Editing a minibinder against a TetR family protein

The target was a TetR family bacterial regulatory protein from Vibrionaceae.

Target sequence: MAKITVEQREKNKKEFDLVVEEIFWERGWDAVTLNEVSKRSGKPKPTVQNYYPDRTHFGEALRGKIFPVVMSCLDLSSPSEFKISWETQLSTNRKFRMVVNLLVSNATSEQTNDMTVNGIIRLRHLLSEKWDSEKEAFDSLMWVLGLSVLRLAENRIK

Starting minibinder: MDIIEVLEEMLEELREARENPDSDFEEVAESILDKYGEQVPFEENPEAEGAEKRMYYVYHMHKKGYLSREEGFAILELILENLLEKIEEEEEQ

Predicted structure:
């Protein structure tokens, strides 16, 4: 592998991160793979793996890009409005569904430091503070995530 | 100035501030929210009130340490972009 400067490595990483994001918005989290990034970037798999040794690194490339999509769509004024806005976005917003699918599919990952866990924990803390109730935040999140599993399963049958 | 032009100017201001590492997110967000409250007519654009509420949540969440600077800018930009998209779709009908 050729030696490169810190500046060139950072430039290469940004270019790969754009490819990762493009794949995600086109085909979802399941499509974000070493093979697909290699194909889209035109770079050999070993080169891509040098920047993304495992899936948590792909997830970290998406961290600052996908949580804002969820937050921009939600009404946090009450548990009731939160549930309504979440359900509406699940049915009408493709990008919202894709981010939620990532959150749900990675919630039980054996790797403990992934982006999904941090996103769910942050959302729970935000709701708990906003509503001054840890219980309502937890119960509401259980409800919307459970709903999401059911609705995403229904969409796969269609 | 019509609402599309107002929102496009706010988006440009956000994008320029985001690219300036010396800019302070809370100061920029406060400026945007002040302009929004003065210049965006809620009576003619009912979804604009919801967008304002979400921008205030972002500002406060960042202030409390729950959002990074980059996340704050990204969410504000998306809120305005989503609102513009809805307004432009309604004008096409």
């Amino acid at each position: 592998m050729a030696k490169i400067t810190v500046e060139q490595r950072e430039k290469n990483k940004k270019e790969f991160d754009l490819v990762v994001e493009e794949i995600f918005w086109e085909r979802g989290w399941d499509a974000v793979t070493l093979n697909e990034v290699s194909k889209r970037s035109g770079k050999p798999k070993p080169t891509v793996q040098n920047y993304y040794p495992d899936r948590t690194h792909f997830g970290e490339a998406l961290r600052g890009k996908i949580f804002p999509v969820v937050m921009s769509c939600l009404d946090l004024s009450s548990p009731s409005e939160f549930k309504i806005s979440w359900e509406t976005q699940l049915s009408t917003n493709r990008k919202f569904r894709m981010v939620v699918n990532l959150l749900v599919s990675n919630a039980t990952s054996e790797q403990t430091n992934d982006m999904t866990v941090n996103g769910i924990i942050r959302l729970r803390h935000l709701l708990s503070e906003k509503w001054d109730s840890e219980k309502e935040a937890f119960d509401s999140l259980m409800w919307v995530l459970g709903l999401s599993v059911l609705r995403l399963a229904e969409n796969r049958i269609k | 100035m019509d609402i599309i032009e107002v929102l496009e100017e706010m988006l440009e201001e956000l994008r320029e501030a985001r690219e300036n590492p010396d800019s302070d997110f809370e100061e920029v967000a406060e400026s945007i929210l002040d302009k929004y409250g003065e210049q965006v007519p809620f009576e003619e654009n009912p979804e604009a009130e919801g967008a304002e509420k979400r921008m205030y949540y972002v500002y406060h969440m960042h202030k409390k340490g729950y959002l990074s600077r980059e996340e704050g800018f990204a969410i504000l930009e998306l809120i305005l972009e989503n609102l513009l998209e809805k307004i432009e779709e309604e004008e096409e009908q």

All structures and binding effects described here were computed rather than measured.

E71→D versus the starting design, the first running best: the predicted binding advantage went to the running best. E71, in the binder's helix 4, had formed a salt bridge with target R122. Aspartate keeps the charge but is shorter, so reach may have mattered, though the variant could not be placed reliably enough to tell.

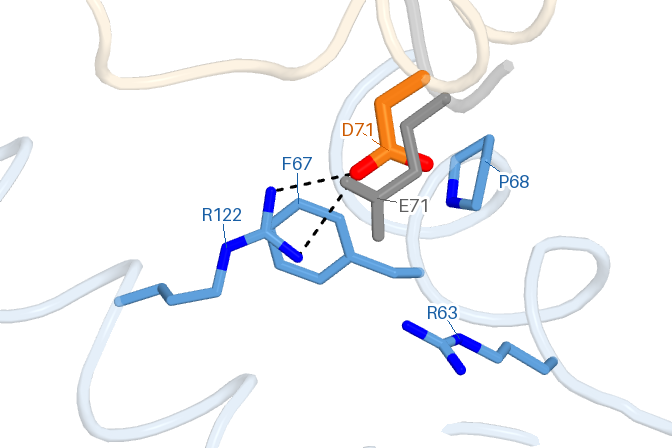
E71→D beside target R63, F67, P68 and R122, with the old side chain in gray, the new one in orange and target residues in blue. Here and below, any dashes link polar atoms that lie close in one sampled model; the text follows the consensus of the predictions, so the two can differ.

K64→R, compared with the running best, was predicted to preserve affinity. The lysine, in helix 3, had rested against target E129 and formed a salt bridge with it. Arginine kept the bridge, suggesting that either positive side chain could serve. The edit was not kept.

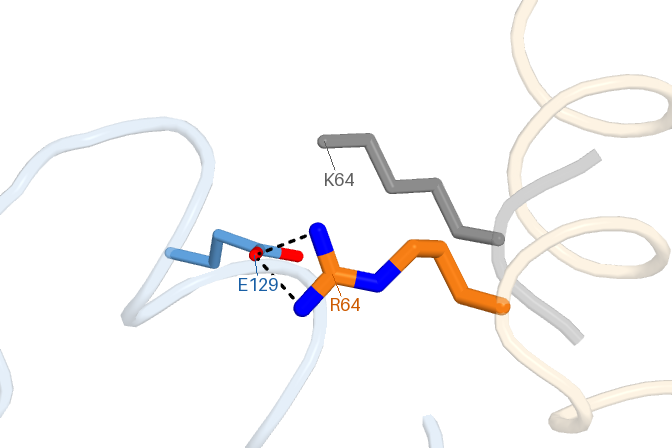
K64→R beside target E129.

What K64→R/E71→I did in the model was sharply reduce binding. Since K64→R alone had been neutral, the isoleucine was the likelier cause: it cannot pair with target R122 as glutamate did. The variant's position on the target was too uncertain to show new contacts.

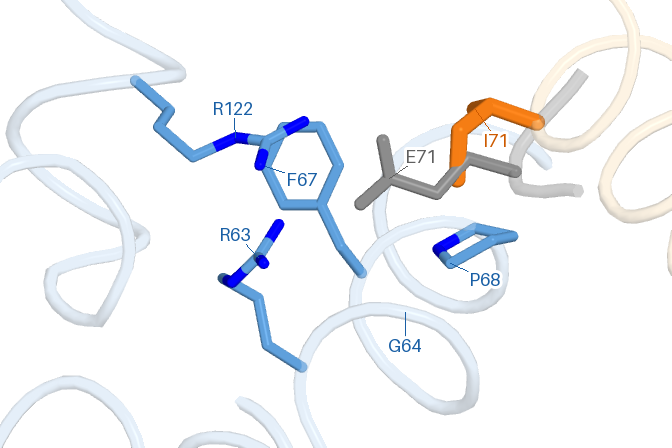
E71→I near target F67, P68 and R122.

Between I75→M and the running best, predicted binding favored the running best. In helix 4, I75 had nestled against target P68, M71 and S72. A branched side chain may fill that spot better than flexible methionine, but no dependable placement emerged to support this.

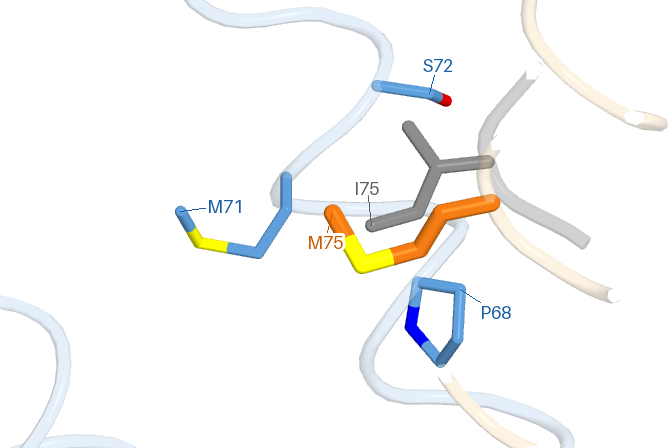
I75→M beside target P68, M71 and S72.

L67→F was predicted to enhance affinity over the running best. This residue lies in the loop between helices 3 and 4, where leucine had touched only the target's own F67. Phenylalanine kept that contact and reached target M71 and L126, while binder M61 lost touch with M71. The larger ring probably covered this hydrophobic patch more fully. The variant became the running best.

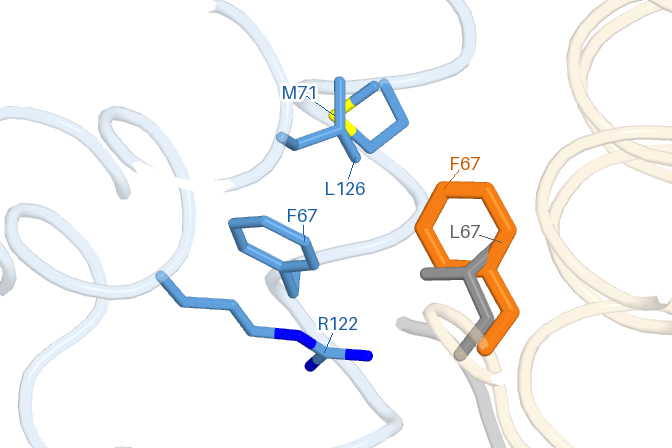
Binder L67→F among target F67, M71, R122 and L126.

What M61→F did was greatly boost predicted binding. In helix 3, methionine had lain against target L126 and E129, whereas the ring lay against L126 and K130. Binder Y57 also gained a hydrogen bond to the backbone of target S77, and binder N82 lost one to target S72. A broad, rigid ring plausibly suited the leucine and the nonpolar stem of the lysine. This edit was carried forward too.

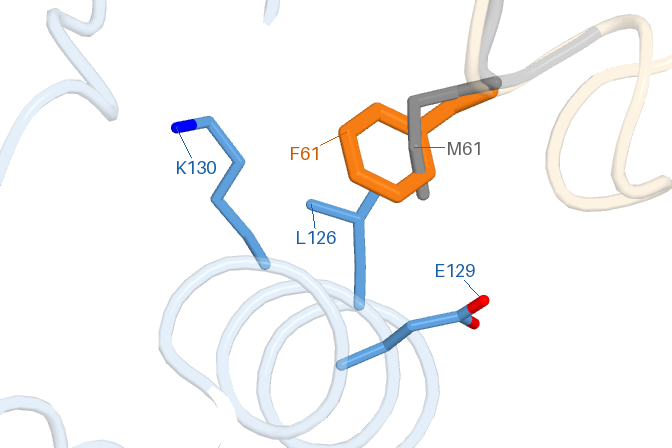
M61→F beside target L126, E129 and K130.

S31→R versus the running best was a tie in predicted binding. Neither side chain made lasting contact with the target from this helix 2 position, which likely explains the indifference. Serine stayed.

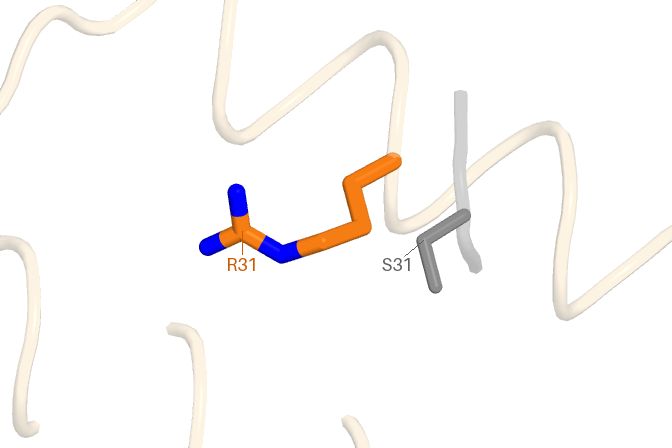
S31→R, with no target residue near enough to draw.

K53→S/F67→Y, compared with the running best, was expected to reduce affinity. In helix 3, serine gave up the lysine's hydrogen bond to target S77, and neighboring binder Y57 lost its contacts with target L76 and S77. In the loop, tyrosine touched target F67 and L126, where phenylalanine had touched M71 and L126. The lost bonds or a hydroxyl on a hydrophobic patch could have been responsible, but neither edit was tested alone.

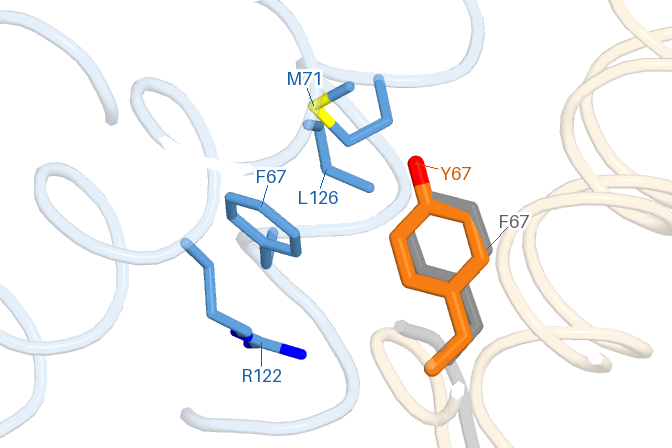
Binder F67→Y among target F67, M71, R122 and L126.

In the model, A48→G/Y57→D boosted binding. Both sit in helix 3, where position 48 had no stable target contact before or after. Y57 had leaned on target L76 and K130 and hydrogen-bonded to S77. Aspartate traded all that for a salt bridge with K130, and binder N82 regained its bond to target S72. Charge pairing is a plausible explanation, though the edits were not separated. Both entered the running best.

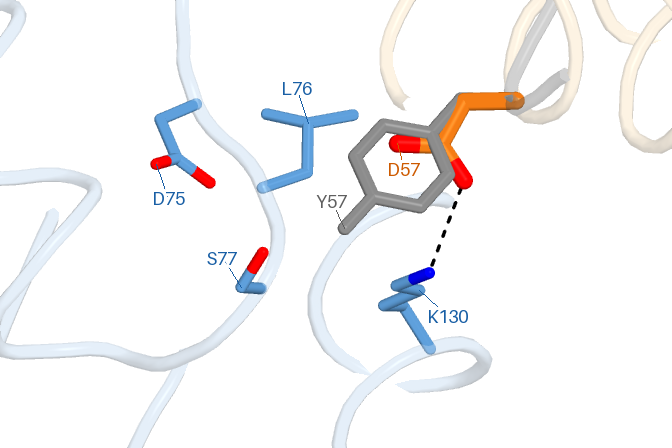
Y57→D near target D75, L76, S77 and K130.

Set against the running best, I79→V came out level in predicted binding. Both side chains touched target S72 from helix 4, so isoleucine's extra carbon apparently added little. Binder R54 meanwhile exchanged packing against target L74 for a hydrogen bond to its backbone. Isoleucine was retained.

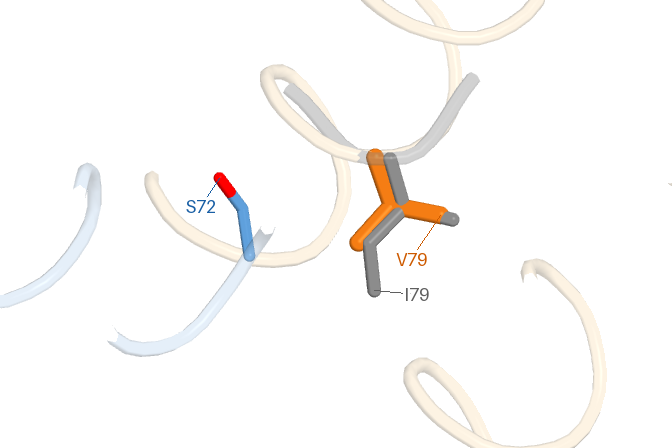
I79→V beside target S72.

L78→A was predicted to lower affinity relative to the running best. From helix 4, leucine had covered target P68, V69 and S72, whereas alanine only grazed P68 and S72. The methyl group was probably too small to bury this largely nonpolar surface.

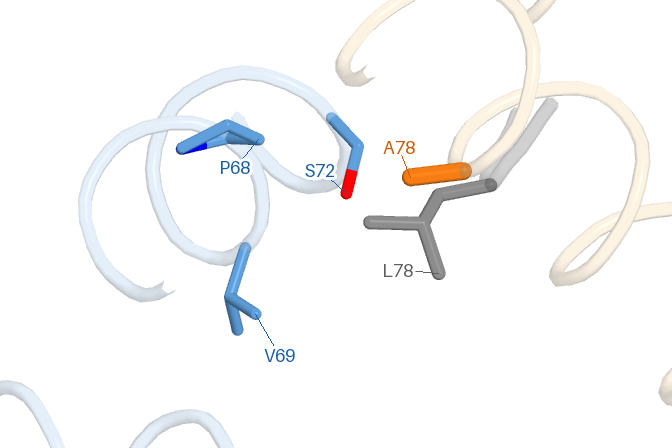
L78→A beside target P68, V69 and S72.

What Y66→L/E90→V did was leave modelled binding about as it was. In the loop, Y66 had packed against target H125 and L126 and hydrogen-bonded to E129 and the H125 backbone. Leucine lost those bonds but touched L126 and E129 and kept a main-chain hydrogen bond to target R122. Binder K64 also lost its salt bridge, while position 90, in helix 4, stayed off the interface. New packing may have offset the polar losses. Neither edit was kept.

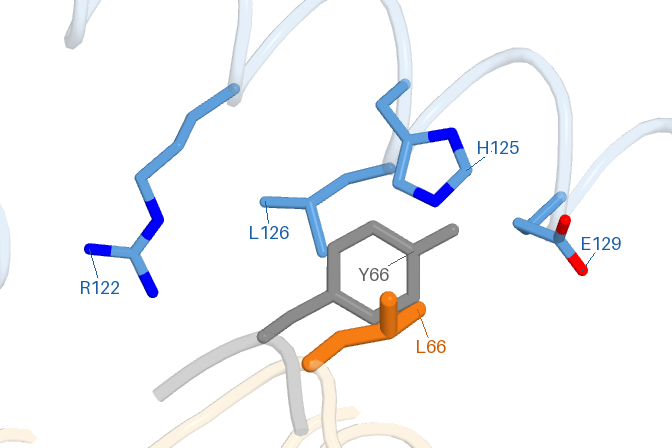
Y66→L near target R122, H125, L126 and E129.

F67→L versus the running best: the predicted advantage lay with the running best. Restoring leucine kept the contact with target F67 but gave up M71 and L126. Binder F61 picked up target M71, apparently without making up the difference. This mirrored the earlier edit and again pointed to the value of the ring.

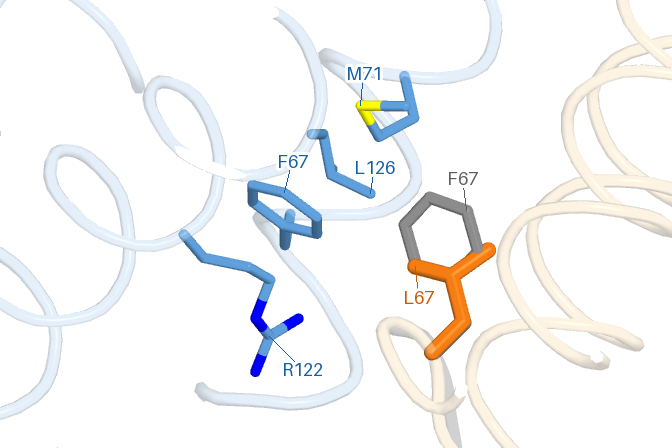
Binder F67→L among target F67, M71, R122 and L126.

E71→T, compared with the running best, was predicted to weaken binding. Glutamate had rested on target G64 and P68 while pairing with R122. Threonine merely brushed target F67, and binder Y66 lost its main-chain bond to R122. Together with aspartate and isoleucine, this suggested that the position needed both length and negative charge.

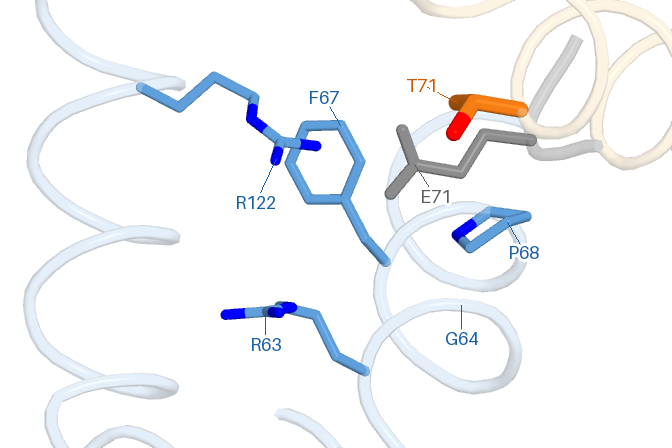
E71→T near target G64, F67, P68 and R122.

The modelled effect of F61→V was a large drop in binding. The ring had spanned target L126, E129 and K130, but valine reached only L126. Binder D57 also came close to the like-charged target D75. With methionine and valine both trailing phenylalanine, hydrophobicity alone seemed insufficient without a broad side chain.

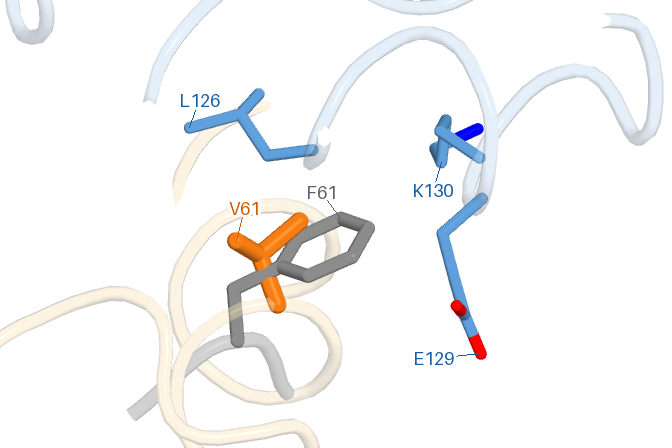
F61→V beside target L126, E129 and K130.

R54→K and the running best were roughly tied in predicted binding. Lysine no longer packed against target L74 from helix 3, but kept arginine's hydrogen bond to the backbone of target S72. Either long donor seemed adequate, and arginine remained.

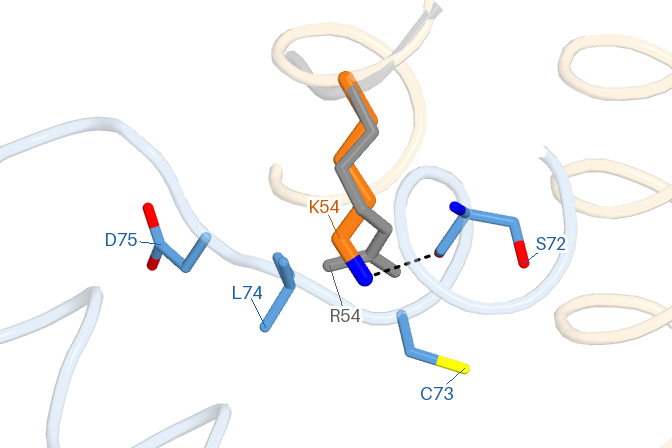
R54→K near target S72, C73, L74 and D75.

L78→A/E92→A was expected to reduce affinity compared with the running best. Alanine at 78 again lost target V69 and only skimmed P68 and S72. Position 92, at the end of helix 4, had no lasting target contact in either form. Because L78→A alone had also done worse, the missing leucine probably accounted for the result.

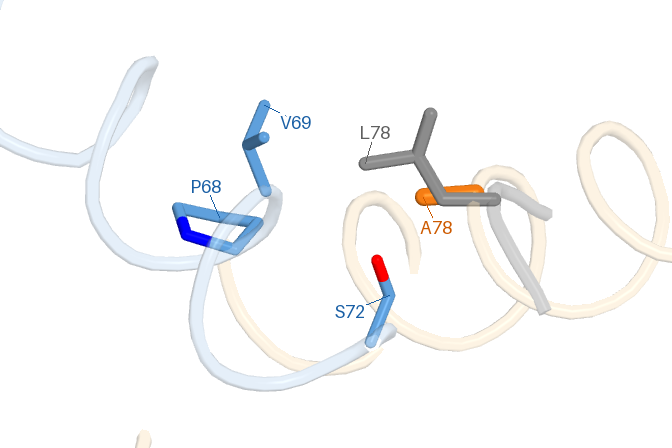
L78→A beside target P68, V69 and S72.

The best design overall carried A48→G/Y57→D/M61→F/L67→F. It was predicted to bind far better than the starting design, with a confidently modelled interface.

Final minibinder: MDIIEVLEEMLEELREARENPDSDFEEVAESILDKYGEQVPFEENPEGEGAEKRMYDVYHFHKKGYFSREEGFAILELILENLLEKIEEEEEQ

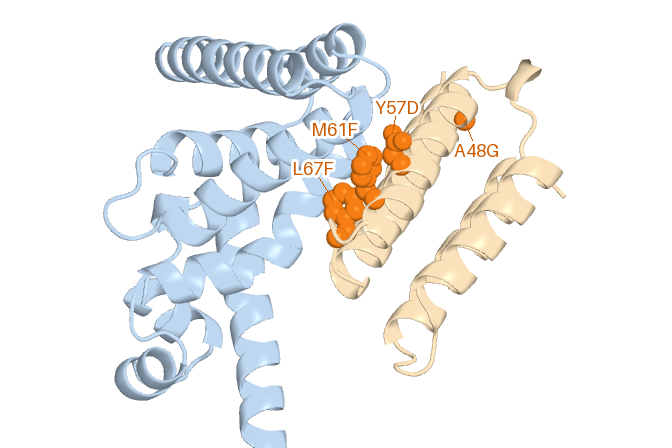
The final complex, with the target in pale blue, the binder in pale orange and side chains that differ from the start as orange spheres.

For this target, the predictions favored phenylalanine at binder positions 61 and 67, covering target F67, M71, L126 and the stems of E129 and K130. In helix 4, they favored isoleucine at 75 and leucine at 78 over the target surface around P68 and S72, while 79 accepted valine or isoleucine.

Around that core, they favored glutamate at binder position 71 to reach target R122, and possibly aspartate at 57 facing target K130, though that edit was only tested alongside A48→G. Lysine or arginine served at both 54 and 64, and leucine was tolerated at 66 in a paired edit. The changes to avoid, by these predictions, were smaller side chains at 61, 67 or 78, methionine at 75, a shorter or uncharged residue at 71, and the combination K53→S/F67→Y.